The target is a type II toxin-antitoxin system RelE/ParE family toxin from Saprospirales.

Target sequence: MALRLEWTERAIIHLEELLNYWEDRNASKTYSLKLYSWIQTALKLLSYYPKSGRKTDNKRLFKKTVKDYFIYYTFDTNTLTIIAIIDIRRDPEYLKKFENIKIRH

Starting nanobody (VHH), numbered sequentially along the chain: QVQLVESGGALVQPGGSLRLSCAASGFAVSKYIMRWYRQAPGKEREWVAGMFYLGDITSYEDSVKGRFTISRDDARNTVYLQMNSLKPEDTAVYYCNVDIGENYWGQGTQVTVSS

Predicted complex (target, then binder):
């Protein structure tokens, strides 16, 4: 049985930003819509298999790679919550800081 | 010109329900993130709910989760906030918001939850 998806406001903003980035860069929605579709497919799979992502040092926080992005999420018995979507190419110190910021949220 | 007009605010008893409407003009609600905020007397305006323009992606402030539902009708260019199980602490002026390079706000609609 699939978990219900919830989104934080931060994750919605991140999704908007990454789609706008590619639309602006490419002067086209072609890639941004494909990226959106890949993200949705990954989230659907995670809703069935929430442990299939990678654990972070924060035991509650998992991450899943979709193209150039980490999707950060948590889950419980009924719900998978998308916390953030962050470019993999950020320096490792930024990513580690974000993974610890989830605790301070 | 971008314009947002909220309506549907009323006086209701605790446990009651209301549906707020936000009629938009000058842009399509289906193309931008639409949000509801609220402001109680003497407090700062706070985010309540948001709706992404693609898919069924919504987000809610913790205190309203499970009680409030944001939705939209693209044909009427209108966003809704269905509020159930209302509590006195939900008393506020409710505002609709969109960011299209700048933030636009409606005039607000008053919701009062009182016995």

Every structure and binding effect described here is a computational prediction rather than a measurement.

## Mutant 1: F52R+L54F

With F52R+L54F in place, the binder is predicted to hold the target far more loosely than the starting design, our initial reference. In the binder's CDR2, F52 rests against target I12, L15, E16 and L19, while L54 lies against target Y36 and hydrogen-bonds to it through the backbone. The mutant cannot be placed reliably on the target. A charge facing this largely nonpolar helical surface is a plausible cause, although the two changes are not separated.

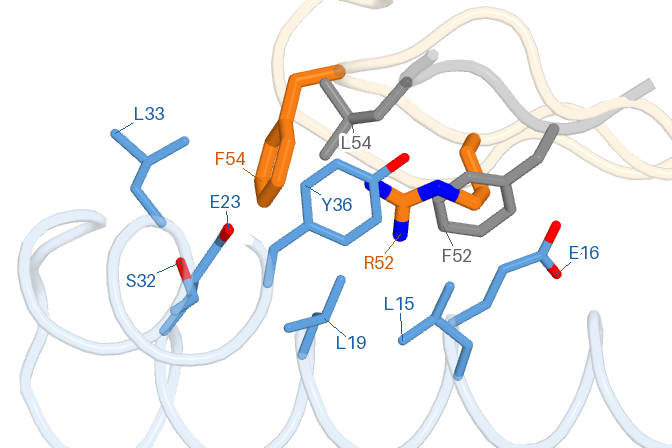
F52R+L54F near target L15, E16, L19 and Y36, with old side chains in gray, new ones in orange and target residues in blue. In every panel, a dashed line is a polar contact in that particular model; only those that persist from model to model count as bonds in the text.

## Mutant 2: I33V

Predicted binding after I33V is better than that of the reference. Isoleucine and valine at this CDR1 position both touch target I12 and E16. The differences lie nearby: binder R35 moves its salt bridge from target E9 to E16, and binder F52 loses contact with target I12. Removing a methyl group may let the neighbors settle more favorably. This mutant becomes the reference.

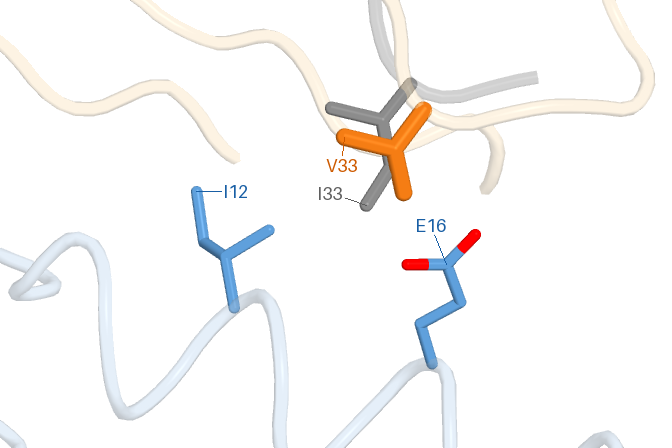
I33V beside target I12 and E16.

## Mutant 3: R35M

R35M is expected to weaken the complex greatly. The CDR1 arginine forms a salt bridge with target E16, whereas methionine leans on target I13, and binder Y37 gains a hydrogen bond to target E9. In this setting, the new contacts apparently do not repay the loss of the charge pair. The reference keeps R35.

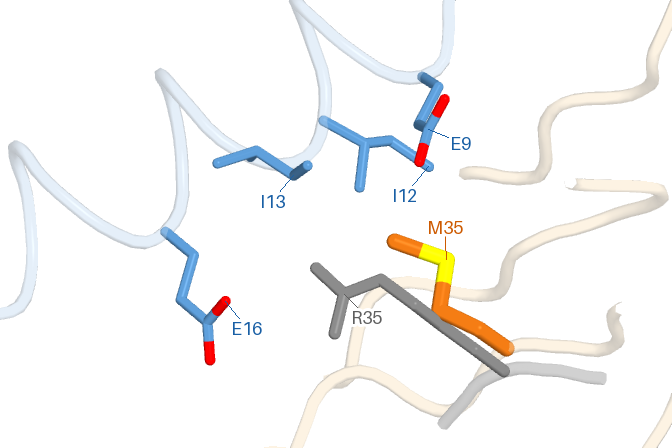
R35M among target E9, I12, I13 and E16.

## Mutant 4: Y53R

Y53R sharply weakens modelled binding. The CDR2 tyrosine only grazes target L19 and N20, while arginine contacts L19, hydrogen-bonds to N20 and forms a salt bridge with target E23. Binder Y37, F52 and D56 also gain contacts. However, the backbone-mediated hydrogen bonds from binder L54 to target Y36 and from binder S59 to target E9 disappear. Attractive local gains may thus come at the price of shifting the whole loop, and the change is dropped.

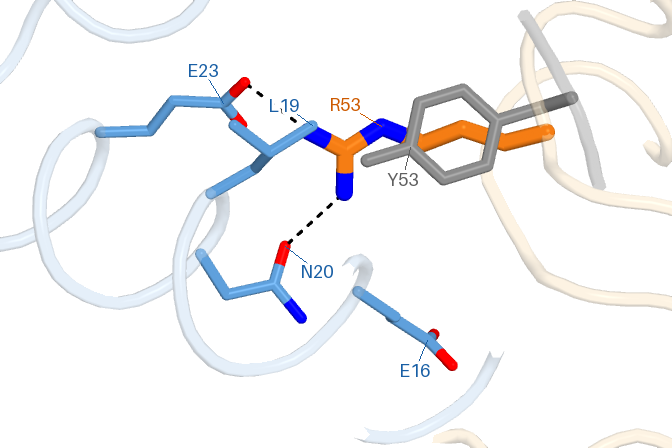
Y53R with target L19, N20 and E23.

## Mutant 5: I57V

The I57V mutant is predicted to lose affinity. Isoleucine at this CDR2 position spans target W7, I12 and Y36. Valine keeps the first two but no longer reaches Y36, which suggests that the trimming that helps at binder position 33 removes useful nonpolar contact here. I57 stays.

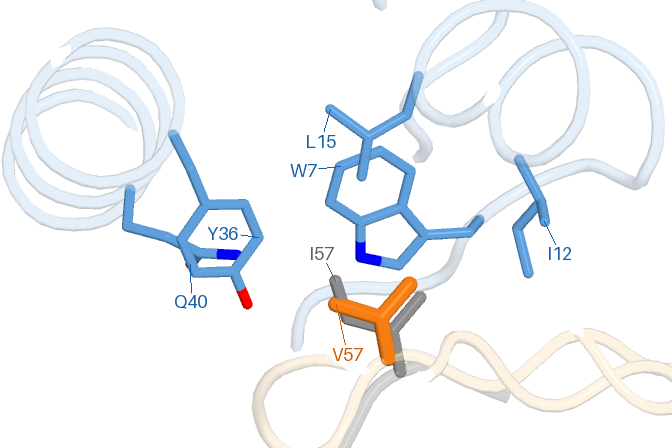
I57V facing target W7, I12 and Y36.

## Mutant 6: R35M+S59G

Once R35M+S59G is introduced, the binder is computed to bind more tightly. M35 trades the salt bridge with target E16 for nonpolar contact with target I12 and I13. In CDR2, S59 touches target I12 and hydrogen-bonds to the backbone of target W7 and E9, whereas glycine merely skims W7 and I12. Binder I57 loses I12, but the framework engages: Y37 hydrogen-bonds to target E9, D62 meets target H105, and K65 meets target E6.

Because R35M alone does much worse against the same reference, S59G makes the difference when methionine is present, perhaps by letting the surfaces approach more closely. Its effect without methionine is untested. Both changes join I33V in the reference.

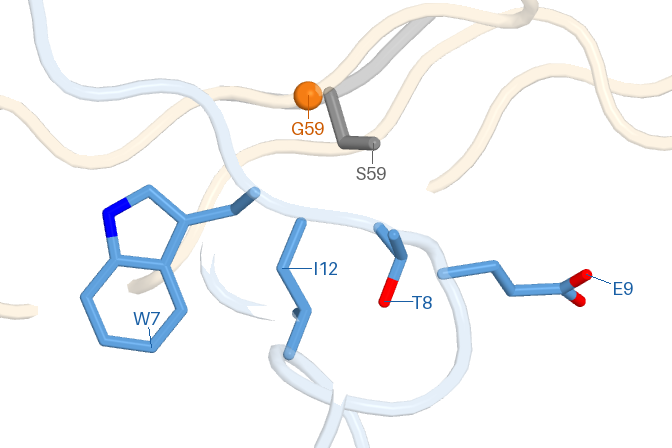
The S59G change next to target W7, T8, E9 and I12.

## Mutant 7: Y32H+D99N

After Y32H+D99N, modelled binding surpasses that of the reference. Neither residue at CDR1 position 32 has a lasting target contact, and both residues at CDR3 position 99 only brush target E16, so the contacts do not explain the gain. Removing a negative charge near that glutamate might help, but neither change is tested alone. Both are carried forward.

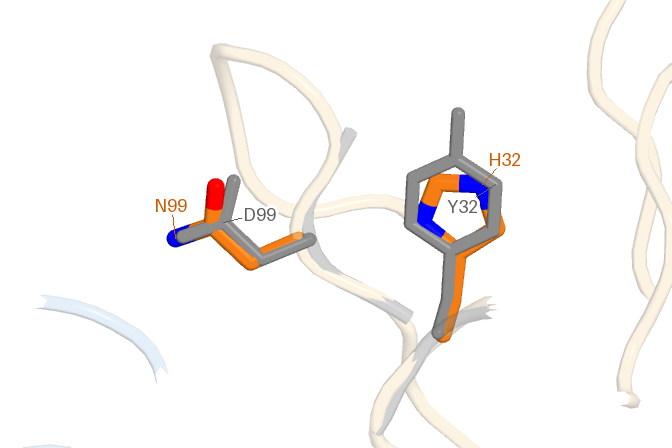
Y32H+D99N, with no target residue near enough to be drawn.

## Mutant 8: I57F

I57F is expected to make the complex weaker. Phenylalanine preserves the isoleucine's contacts with target W7 and Y36 and adds target L15, while binder F52 also comes to touch Y36. More contact does not guarantee a better fit. Taken with I57V, this result suggests a space suited to the size and shape of isoleucine, which is retained.

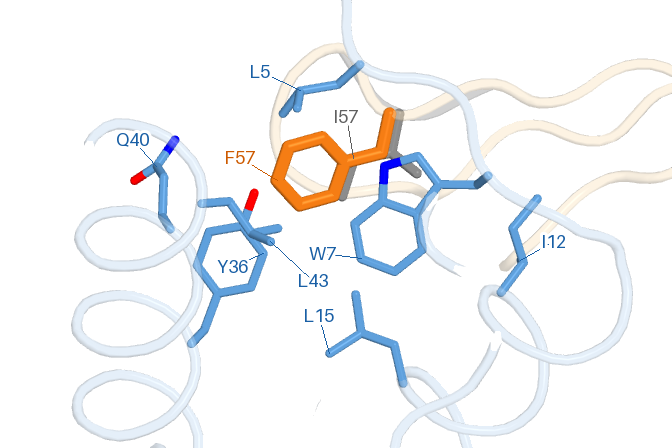
I57F amid target W7, I12, L15 and Y36.

## Mutant 9: L54F+G55Y

L54F+G55Y weakens predicted binding. In the reference, binder L54 and G55 both make backbone hydrogen bonds to target Y36. Neither bond survives: F54 lies against target L33 and Y36, and Y55 hardly reaches Y36. The lost bonds may account for the result, though the blame cannot be divided between the changes. The reference stands.

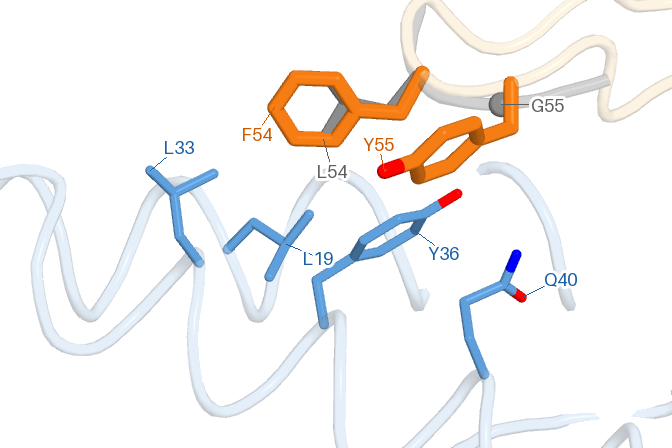
L54F+G55Y near target L19, L33, Y36 and Q40.

## Mutant 10: L54Y+G59E

The L54Y+G59E mutant is predicted to lose much of its affinity. It has no dependable bound structure, so only the old contacts can guide us. Binder L54 engages target Y36, and binder G59 lies near target W7 and I12. A glutamate at 59 could crowd that surface and bring negative charge near target E9. Neither change is kept.

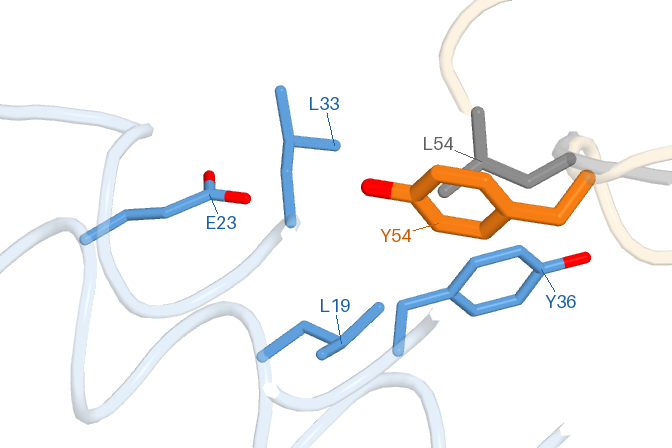
L54Y near target L19, L33 and Y36, with the mutant laid onto the earlier design's pose.

## Mutant 11: F52L

With F52L, the modelled binder holds the target more loosely. Phenylalanine covers target L15, E16 and L19, while leucine reaches only L15. Hydrophobic character alone seems insufficient, as the broad ring can bridge neighboring turns of the target helix. F52 remains.

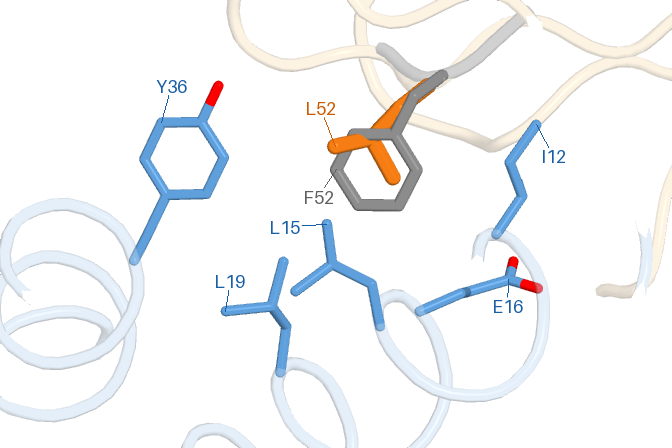
F52L against target L15, E16 and L19.

## Mutant 12: L54Y

Computed binding after L54Y is on par with that of the reference. Tyrosine gives up the backbone hydrogen bond to target Y36 but still touches that residue and extends to target L19 and L33. The gain and loss may roughly cancel, and the reference keeps leucine. This result also points to G59E as the damaging change in mutant 10, at least alongside Y54.

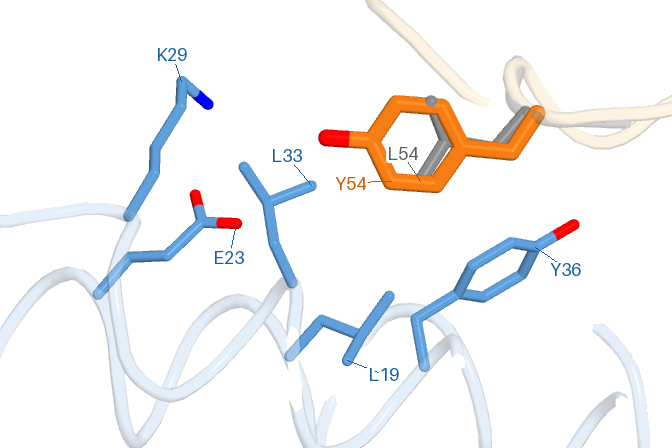
L54Y beside target L19, L33 and Y36.

## Mutant 13: Y53V+L54W

Y53V+L54W is expected to loosen the complex. V53 loses the tyrosine's faint contact with target L19 and N20. W54 touches target L19, L33 and Y36 without the backbone hydrogen bond, just as Y54 does. The cost could therefore come from the bulk of tryptophan or from the removal of binder Y53. Both changes are set aside.

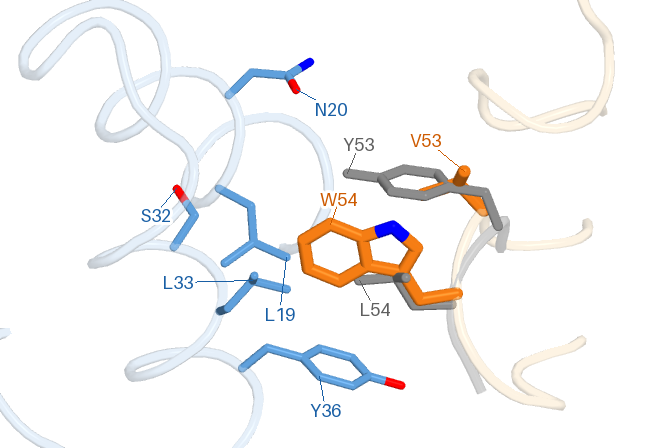
Y53V+L54W with target L19, N20, L33 and Y36.

## Mutant 14: G55R

G55R greatly weakens predicted binding. Arginine lies against target Y36, but the glycine's backbone hydrogen bond to that residue is gone. Glycine can adopt backbone angles that are costly for other residues, and CDR2 may need that freedom to present the bond. G55 is retained.

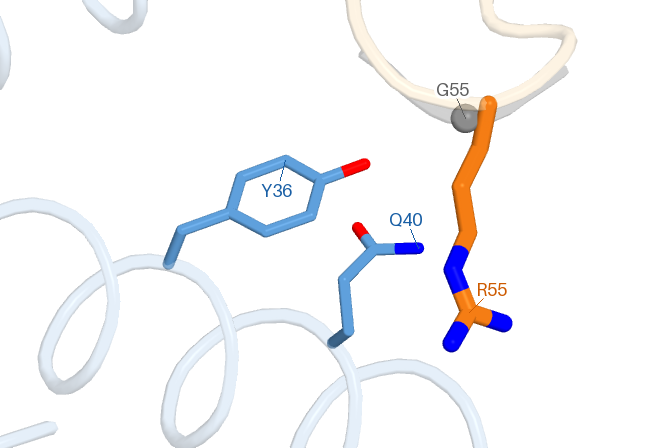
G55R next to target Y36 and Q40.

## Mutant 15: V33Y+G59L

The V33Y+G59L mutant is computed to suffer a large loss of affinity. No trustworthy binding arrangement emerges. In the reference, binder V33 touches target I12 and E16, and binder G59 also lies near I12. Both changes add bulk where smaller residues have accompanied gains, so crowding at either site is a reasonable inference. The reference is unchanged.

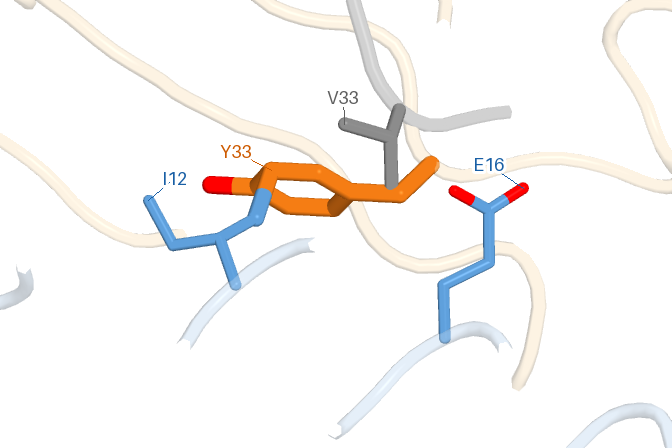
The V33Y change beside target I12 and E16.

## Mutant 16: G55W+T58F

Once it carries G55W+T58F, the binder is predicted to bind far less tightly. W55 contacts target Y36 but lacks the glycine's backbone hydrogen bond, while CDR2 position 58 stays at the fringe of target W7 and I12 with either side chain. The resemblance to G55R suggests that losing glycine is costly, although T58F may contribute. Neither is adopted.

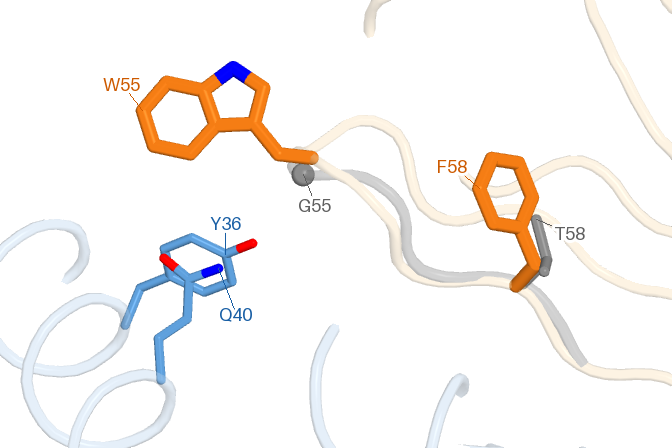
G55W+T58F near target Y36 and Q40.

## Mutant 17: G50L+G55S

Expected binding after G50L+G55S is far poorer than that of the reference, and the bound structure is too uncertain to interpret. In the reference's CDR2, G50 lightly touches target I12 and G55 hydrogen-bonds to target Y36. Leucine might collide with the target helix, serine might distort the loop, or both. The glycines stay.

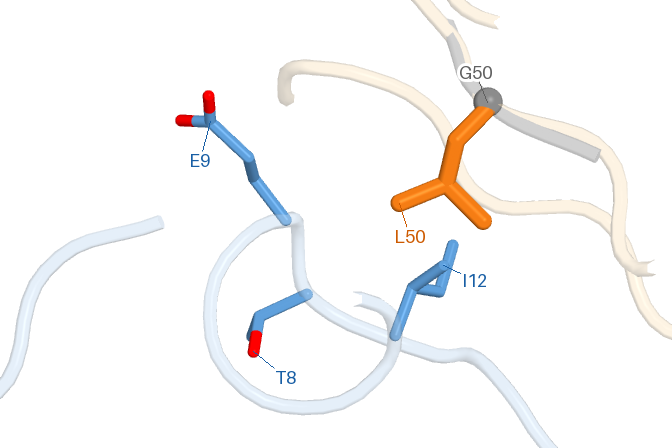
G50L near target T8, E9 and I12, with the mutant laid onto the earlier design's pose.

## Mutant 18: F52Y+I57L

F52Y+I57L is expected to weaken the complex severely. Y52 keeps the ring's contacts with target L15, E16 and L19 and adds target Y36. L57 keeps target W7 but exchanges Y36 for target I12. Burying a hydroxyl may be costly, and the altered branching at 57 loses the same Y36 contact as I57V, but the two effects cannot be separated. The pair is discarded.

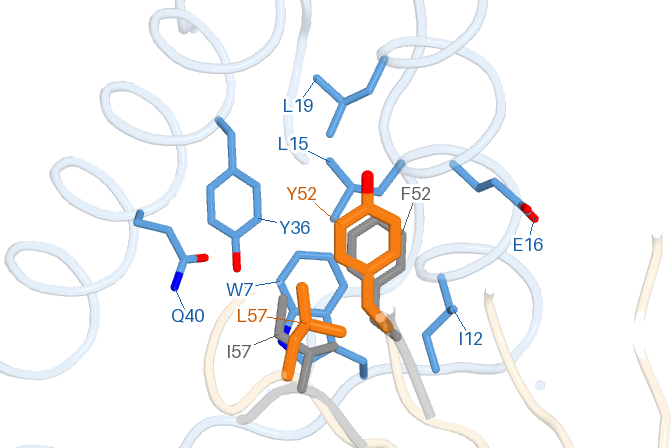
F52Y+I57L among target W7, I12, L15, E16, L19 and Y36.

## What the target asks of a binder

The best design overall is mutant 7, which carries Y32H+I33V+R35M+S59G+D99N. It is predicted to bind far better than the starting design, and its interface is modelled with confidence.

Final sequence: QVQLVESGGALVQPGGSLRLSCAASGFAVSKHVMMWYRQAPGKEREWVAGMFYLGDITGYEDSVKGRFTISRDDARNTVYLQMNSLKPEDTAVYYCNVNIGENYWGQGTQVTVSS

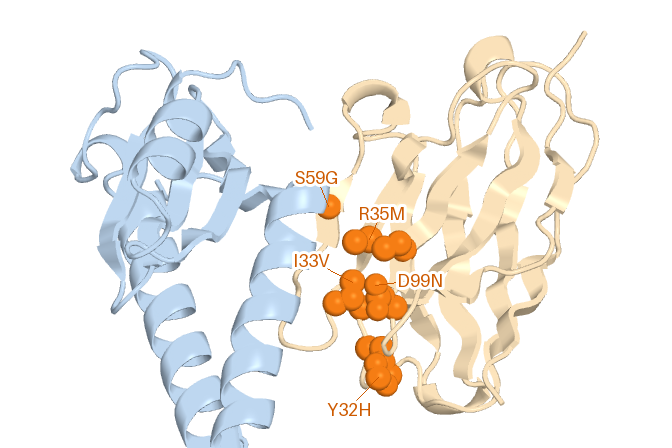
The final complex, with the target in pale blue, the binder in pale orange and side chains that differ from the start as orange spheres.

The predictions favor a closely fitted nonpolar center built from CDR1 and CDR2. Binder position 52 prefers phenylalanine across target L15, E16 and L19, and position 57 prefers isoleucine against target W7 and Y36. Around target I12, the favored binder residues are a compact valine at 33 and methionine at 35, the latter only when paired with glycine at 59. Glycine at 50 is probably worth preserving too.

Polar contacts surround this center. The backbones of binder L54 and G55 hydrogen-bond to target Y36, and while position 54 tolerates tyrosine, every mutant that replaces G55 fares worse. In the framework, Y37 hydrogen-bonds to target E9, W47 covers target T8 and E9, K65 forms a salt bridge with target E6, and D62 touches target H105. Binder H32 and N99 are favored as a pair, for no evident structural reason.

The predictions argue against arginine at binder positions 53 and 55 and, less directly, against charge at 52 or 59 and bulk at 33, 50 or 59. Added contacts are often not enough to improve predicted binding to this target, and it appears more useful to preserve the close fit and the CDR2 backbone's hold on target Y36.